Substitutions in a nanobody against a lipoprotein

The target was a lipoprotein, possibly a single domain of it: MKALPLILASGLLAACAGQPTEQTHYLEGEVFYLQRMALPPTATLSVSLQDVSLADAPAKELARQEGPVKGQVPLSFRLDYDPAKVQPNHRYAVSARIESEGRLMFISTEHHSVKLDGTDPRPLRIKVDPVR

The starting binder was this nanobody, with both chains numbered sequentially as shown: AVQLQASGGGFVQPGGSLRLSCAASGFFNHELYDGWFRQAPGKEREFVSSISYDGRTINYADSVKGRFTISRDNSKNTVYLQMNSLRAEDTATYYCAKLAYFRDKLEVLYWGQGTQVTVSS

Modelled complex:
């Protein structure tokens, strides 16, 4: 049984032969646009999960994925979040941007609400609209 | 499809007041600001005011500070511009817009249709 790396010993071990008790909470989805155009290879995608409950306060970010695009739309993403930061009766949303070489190319304009309770679609479908 | 519908323009005497409204459809993103711009005949379109989604960050052009007030009602997805103490130089076509920060500057992403404001005696 010690054939598995006890990186478990890195504080993850919880009974080495037992079932993992760790829960991984994440959103999984795709960012897309409707225009028939290719992204340049220098494009980056940013996807953010935010608490949007308070209309009179800034949104609070729970998770973000940001980096170079891999290919063309639809662009896959995964947002891992801490379930302990999920509060009852709060509202959460996902937003996305695509930018390249100092220029904002696309931004999500619609509400993409999520519940963060295991019932969210997999994949999420996040439409972004062209700037201008 | 996203749309911005500005209304409330008209004719008013100097010193009078008008309230402009901009109703949005298809917009809900906490990163978006709402703004008002204006364009007088023969001049370039100029910034008037902006407001963040949460209402906490508000900017005004110097020429309108103290006379104009921007506000929003998120339940109606509508932004307002209350214009008081109007002057002849406020005569312009007024446009609402959606903006977002990019590289530390607010940039206009979408324009609404204009509404005419005319201030004359």
């Amino acid at each position: 049984m010690k054939a598995l790396p006890l990186i478990l010993a890195s504080g993850l071990l919880a009974a080495c032969a037992g079932q993992p008790t760790e829960q991984t909470h994440y959103l999984e989805g795709e960012v897309f646009y409707l225009q028939r155009m290719a992204l340049p290879p220098t494009a980056t995608l940013s996807v953010s999960l935010q608490d949007v409950s308070l209309a009179d306060a800034p949104a609070k970010e729970l998770a973000r994925q940001e980096g170079p695009v891999k290919g063309q739309v639809p662009l896959s993403f995964r947002l891992d979040y801490d379930p302990a930061k999920v509060q009852p009766n709060h509202r959460y949303a996902v937003s996305a941007r695509i930018e390249s070489e100092g220029r904002l190319m696309f931004i999500s304009t619609e509400h993409h609400s999520v519940k963060l309770d295991g019932t969210d679609p997999r994949p999420l479908r996040i439409k972004v609209d062209p700037v201008r | 499809a996203v749309q911005l519908q500005a209304s409330g323009g008209g004719f008013v005497q100097p010193g009078g007041s008008l309230r402009l409204s901009c109703a949005a459809s298809g917009f809900f993103n906490h990163e978006l600001y709402d703004g008002w711009f204006r364009q007088a005949p023969g001049k370039e379109r100029e910034f008037v005011s902006s407001i963040s989604y949460d209402g906490r960050t508000i900017n005004y052009a110097d020429s309108v500070k103290g006379r104009f007030t921007i506000s929003r009602d998120n339940s109606k997805n509508t932004v307002y511009l209350q214009m008081n103490s109007l002057r002849a130089e406020d005569t312009a076509t007024y446009y609402c817009a959606k903006l977002a920060y990019f590289r530390d500057k607010l940039e206009v992403l979408y324009w609404g249709q204009g509404t005419q404001v005319t201030v004359s005696s």

All structures and binding effects described here came from computation rather than measurement.

The first mutant changed the binder's phenylalanine 102 to tyrosine, in CDR3. It was predicted to bind better and became the incumbent. Both rings rested against the target's Glu99, Gly102, Arg103 and Leu104, but tyrosine added a hydrogen bond to Glu99. Its hydroxyl probably supplied a partner for the carboxylate without sacrificing packing, although contacts also shifted elsewhere.

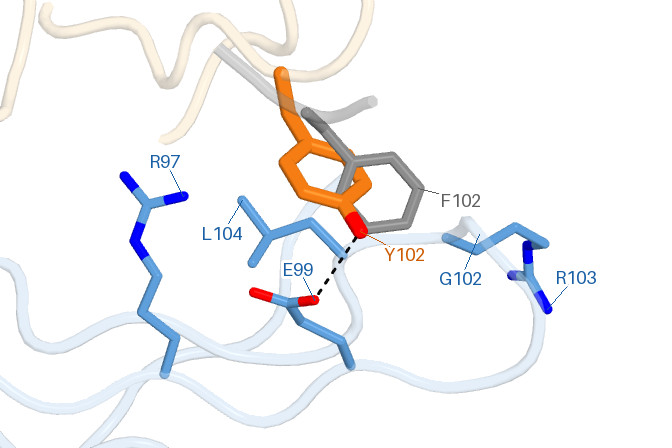
Phenylalanine 102 to tyrosine, with the old side chain gray, the new one orange, and target residues including Glu99 and Leu104 blue. Each close-up shows one of several predicted models, with close polar atoms joined by dashes; a bond that most other predictions lack is treated as absent in the text.

Alanine 100 to valine, also in CDR3, was disfavored by the calculation and set aside. Alanine had only grazed the target's Leu104 and Ile107, whereas valine settled against Leu104. However, the binder's Phe27 and Asn29 lost hydrogen bonds to target His111 and Ser108, perhaps outweighing the contacts gained.

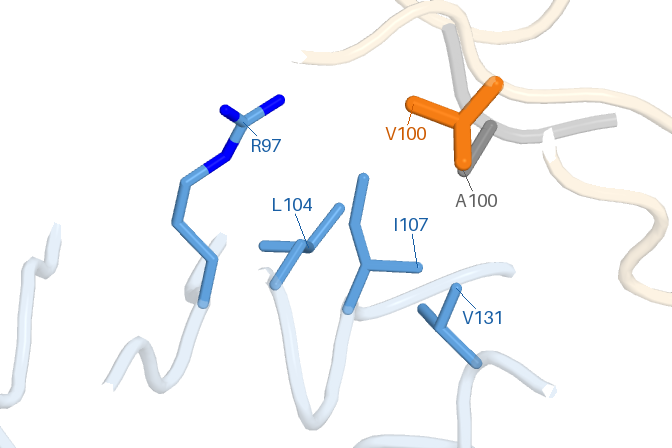
Alanine 100 to valine, beside target Leu104 and Ile107.

The next mutant combined glutamate 31 to aspartate, in CDR1, with tyrosine 102 to phenylalanine. It was predicted to bind far worse than the incumbent. The shorter Asp31 kept hydrogen bonds to target Gln50 and Ser95 but lost the salt bridge to Arg97, while Phe102 gave up contact with target Glu99. Either loss could have mattered.

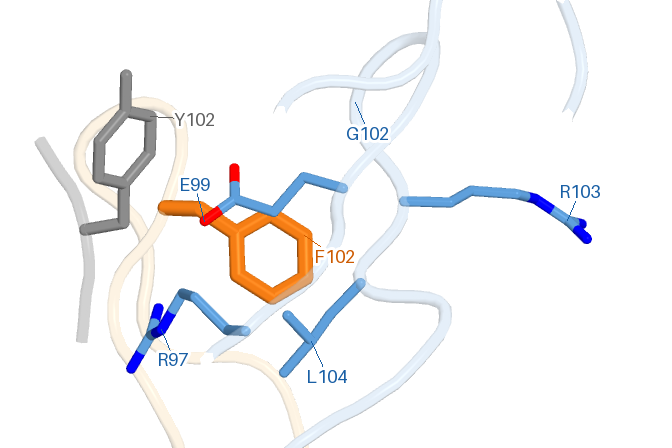
Tyrosine 102 to phenylalanine near target Glu99 and Leu104, with the old binder laid onto the new pose.

In CDR3, arginine 103 to tyrosine together with leucine 109 to tyrosine was predicted to diminish binding greatly. In the incumbent, the arginine lay against target Gly102, and the leucine against target Ile107, Thr109 and Val131. The mutant could not be placed reliably, so a poor fit of either ring was only a conjecture.

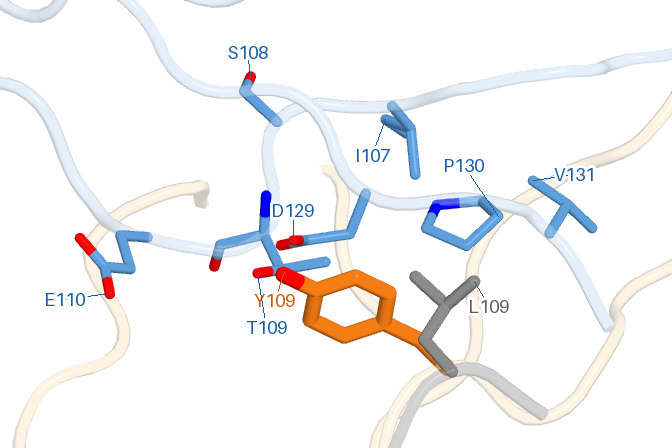
Leucine 109 to tyrosine, overlaid on the earlier design's pose near target Ile107, Thr109 and Val131.

The calculation strongly disfavored tyrosine 102 to proline paired with arginine 103 to glutamine. No trustworthy arrangement of the complex emerged. Proline lacks the aromatic ring and hydroxyl that had engaged the target around Glu99, and it constrains the backbone, but its effect could not be separated from glutamine's.

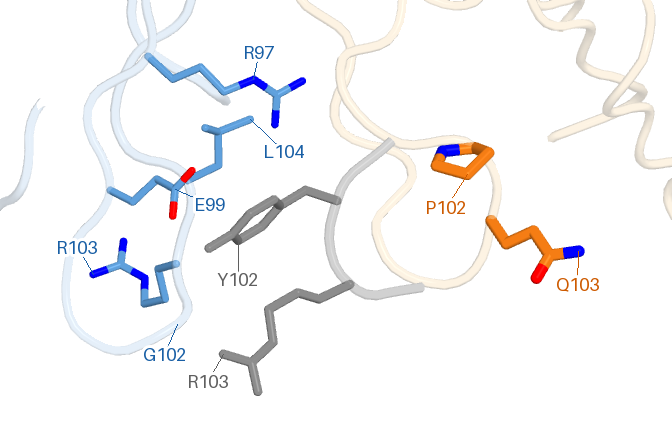
Tyrosine 102 to proline and arginine 103 to glutamine, overlaid on the earlier design's pose near target Glu99 and Gly102.

Glutamate 31 to leucine came with aspartate 54 to phenylalanine, in CDR2, and this mutant was predicted to bind much worse. Its position on the target was uncertain. Leucine could not have reproduced Glu31's polar bonds to target Gln50, Ser95 and Arg97, and phenylalanine may have been too bulky where Asp54 had met target Asp56 and Ala57.

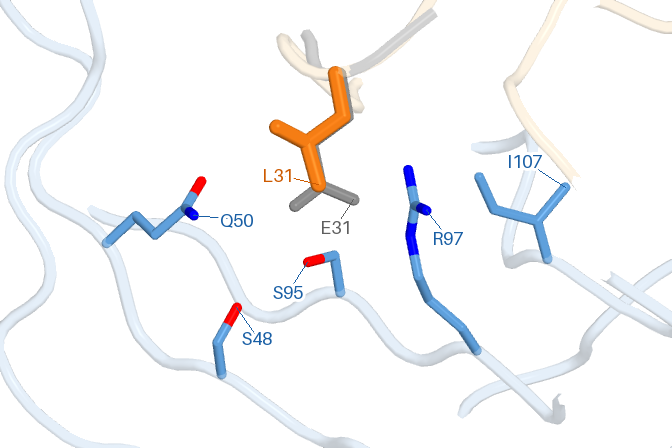
Glutamate 31 to leucine, overlaid on the earlier design's pose near target Gln50, Ser95 and Arg97.

Changing phenylalanine 28 to tyrosine, in CDR1, was predicted to diminish binding sharply. Phenylalanine had only brushed target Thr109, Glu110 and His111. Tyrosine made a backbone hydrogen bond with Thr109 and pressed against the other two. Meanwhile, the binder's Phe27 and His30 lost their contacts with His111, suggesting that the local gain came at the neighbors' expense.

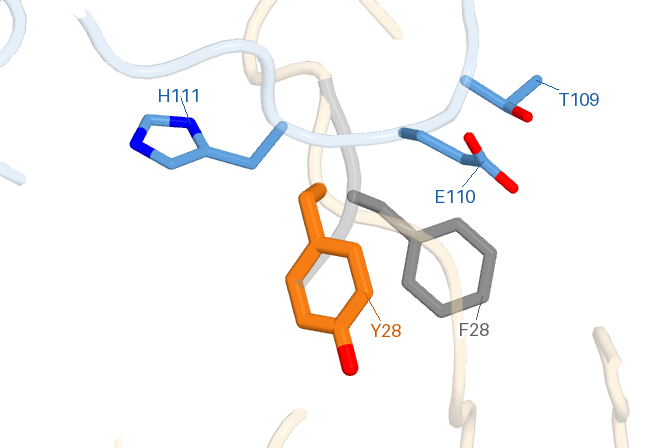
Phenylalanine 28 to tyrosine, beside target Thr109, Glu110 and His111.

Tyrosine 33 to serine, in CDR1, and glutamate 107 to isoleucine, in CDR3, were together predicted to boost binding, and both joined Tyr102 in the incumbent. Position 33 made no lasting target contact in either form. Isoleucine kept glutamate's contact with target Val131 and also reached Leu104, plausibly suiting those hydrophobic residues better, though neither substitution was tested alone. The gain came even though the binder's Glu31 lost its salt bridge to target Arg97 in this model.

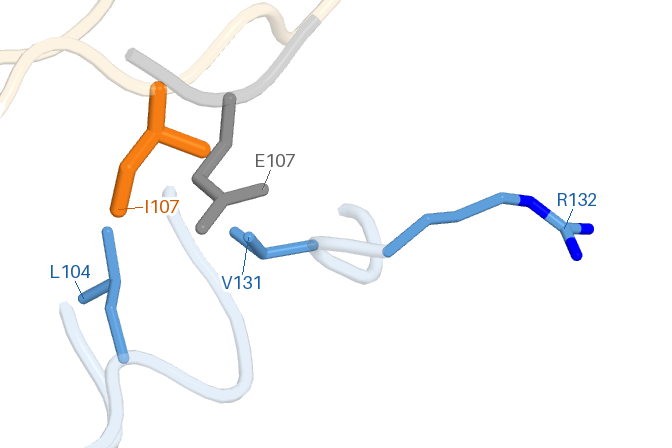
Glutamate 107 to isoleucine, beside target Leu104, Val131 and Arg132.

With arginine 56 changed to lysine, in CDR2, the nanobody was predicted to bind worse. Arginine had hydrogen-bonded to the backbone of target Asp56 and leaned on Pro58, while lysine scarcely reached Asp56. Positive charge alone was apparently no substitute for arginine's longer reach and flat guanidinium group.

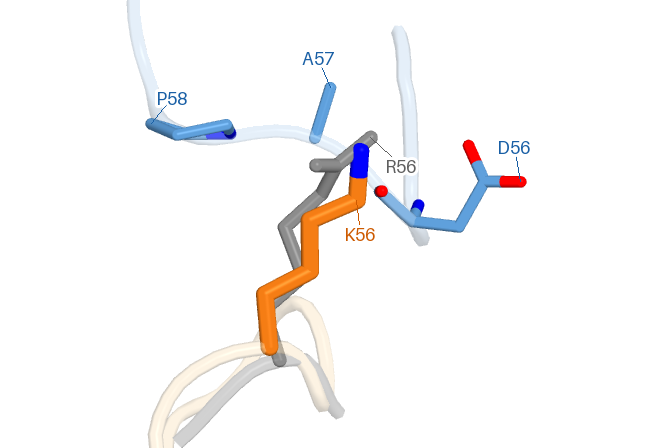
Arginine 56 to lysine, beside target Asp56, Ala57 and Pro58.

Tyrosine 102 to glutamine was heavily disfavored by the calculation. Glutamine still touched target Gly102 and Arg103 and hydrogen-bonded to the backbone of Leu104, but it lost Glu99 and the packing against Leu104. A flexible polar side chain seemed unable to replace a hydroxyl held on a rigid ring.

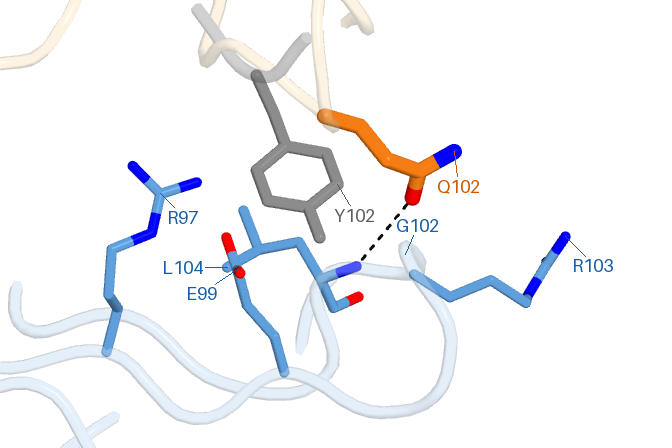
Tyrosine 102 to glutamine, beside target Glu99, Gly102, Arg103 and Leu104.

Another mutant carried aspartate 34 to threonine, in CDR1, and aspartate 104 to glycine, in CDR3. The calculation favored it, and it became the incumbent. Neither position touched the target steadily before or after, so direct contacts did not explain the result. The loops may have settled differently, since the binder's framework Arg72 and CDR3 Arg103 gained hydrogen bonds to the target backbone at Ala55 and Gly102, respectively.

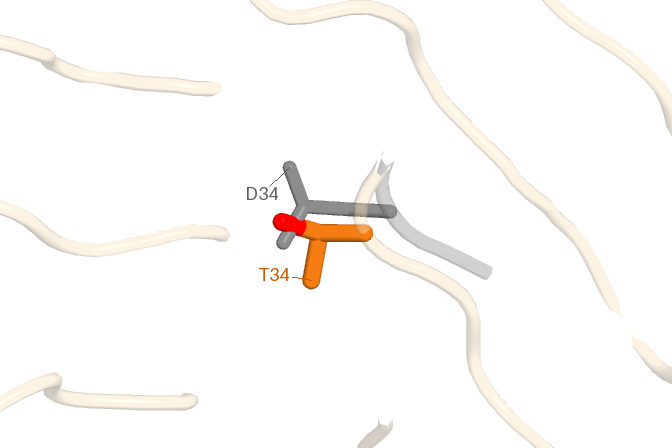
Aspartate 34 to threonine, with no target residue close enough to be drawn.

Combining aspartate 54 to glycine with tyrosine 102 to asparagine gave a mutant predicted to bind far worse. Lacking a side chain, Gly54 only skimmed target Asp56 and Ala57, where aspartate had nestled. Asn102 held on to target Leu104 but lost Glu99, Gly102 and Arg103. Both patches thinned, so the cost could have come from either.

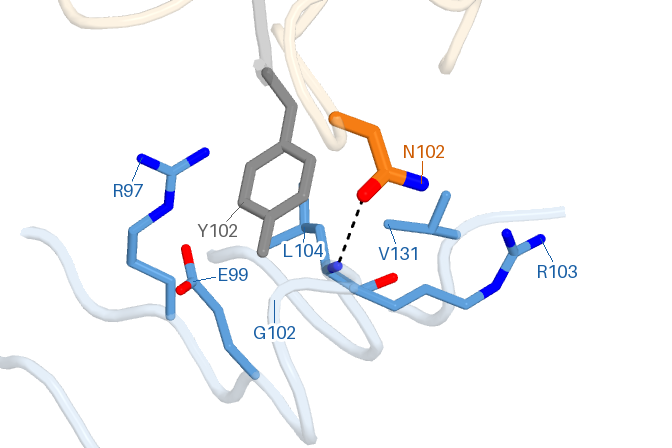
Tyrosine 102 to asparagine, beside target Glu99, Gly102, Arg103 and Leu104.

Tyrosine 102 to tryptophan, with arginine 103 to asparagine, was predicted to diminish binding greatly. Tryptophan still covered target Gly102, Arg103 and Leu104 but no longer engaged Glu99. The binder's Asn103 kept the hydrogen bond to the backbone of Gly102 without arginine's packing. A larger ring apparently did not compensate for these losses.

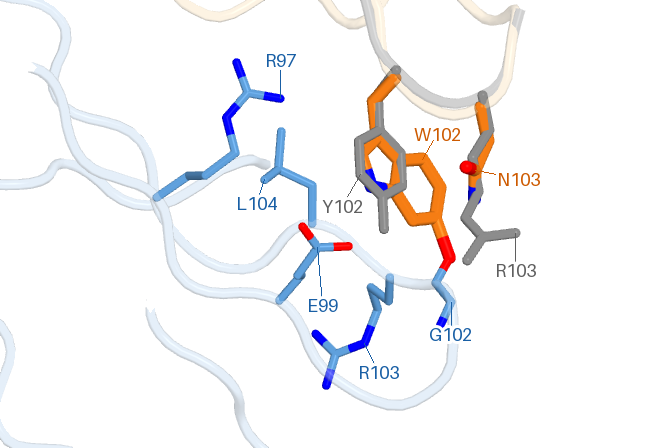
Tyrosine 102 to tryptophan and arginine 103 to asparagine, beside target Glu99, Gly102 and Leu104.

Alanine 100 to valine was then tried in the current incumbent, where it was predicted to boost binding and was kept. Alanine had no steady target contact here, and valine lightly touched target Arg97, Leu104 and Ile107. Such faint contacts explained little, but this time nothing was lost elsewhere. The intervening substitutions at binder positions 33, 34, 104 and 107 may have let valine fit without disturbing CDR1.

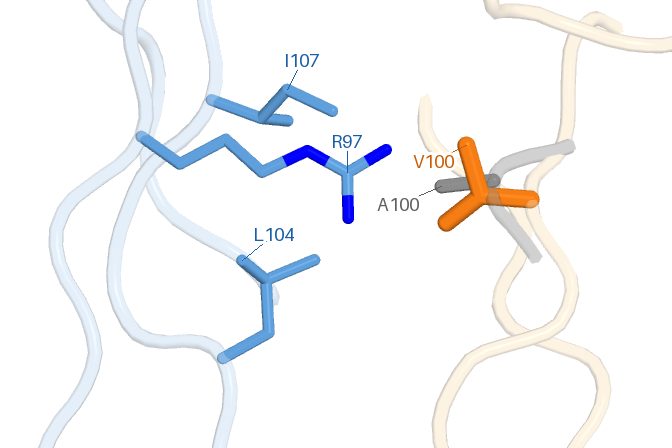
Alanine 100 to valine, beside target Arg97, Leu104 and Ile107.

Glutamate 31 to tyrosine was disfavored by the calculation. Glutamate had hydrogen-bonded to target Gln50 and Ser95 and, in this incumbent, again formed the salt bridge with Arg97. Tyrosine merely rested on Ser95, probably a poor exchange at so polar a site.

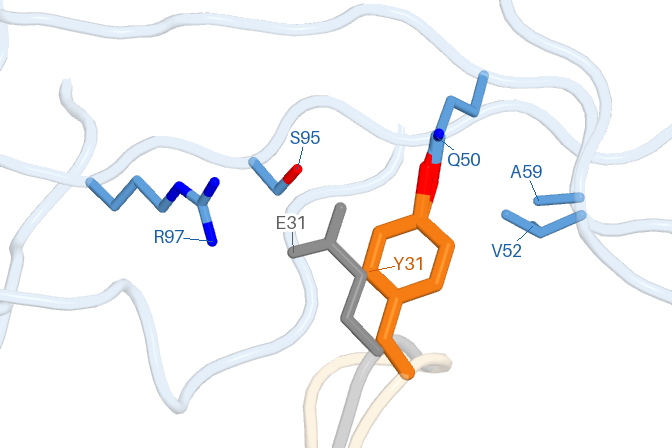
Glutamate 31 to tyrosine, beside target Gln50, Ser95 and Arg97.

The best design carried Ser33, Thr34, Val100, Tyr102, Gly104 and Ile107, and was predicted to bind far better than the starting nanobody: AVQLQASGGGFVQPGGSLRLSCAASGFFNHELSTGWFRQAPGKEREFVSSISYDGRTINYADSVKGRFTISRDNSKNTVYLQMNSLRAEDTATYYCAKLVYYRGKLIVLYWGQGTQVTVSS

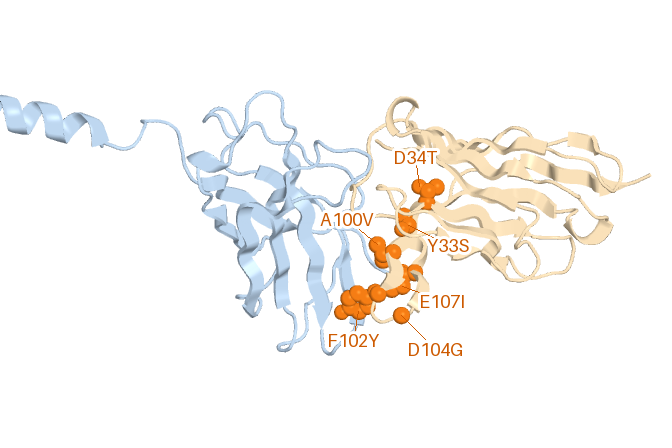
The final complex, with the target pale blue, the binder pale orange and the side chains that differ from the start as orange spheres.

Overall, the predictions favored tyrosine at binder position 102, with its ring against target residues 102 to 104 and its hydroxyl available to Glu99. They also favored the binder's Glu31 for the polar site at Gln50, Ser95 and Arg97, and its Arg56 for the loop around Asp56. The binder's aliphatic Ile107 and Leu109 covered the hydrophobic patch around target Val131, and its Asp54 and Arg103 added packing, though none of these was tested alone. In CDR1, Phe27 and Asn29 held the target loop from Ser108 to His111.

The calculation disfavored every mutant that replaced Tyr102 or Glu31, as well as the seemingly mild choices of lysine at binder position 56 and tyrosine at 28. Valine at 100 was favored only after other substitutions, suggesting that a new contact here was worth having when it left the existing ones intact.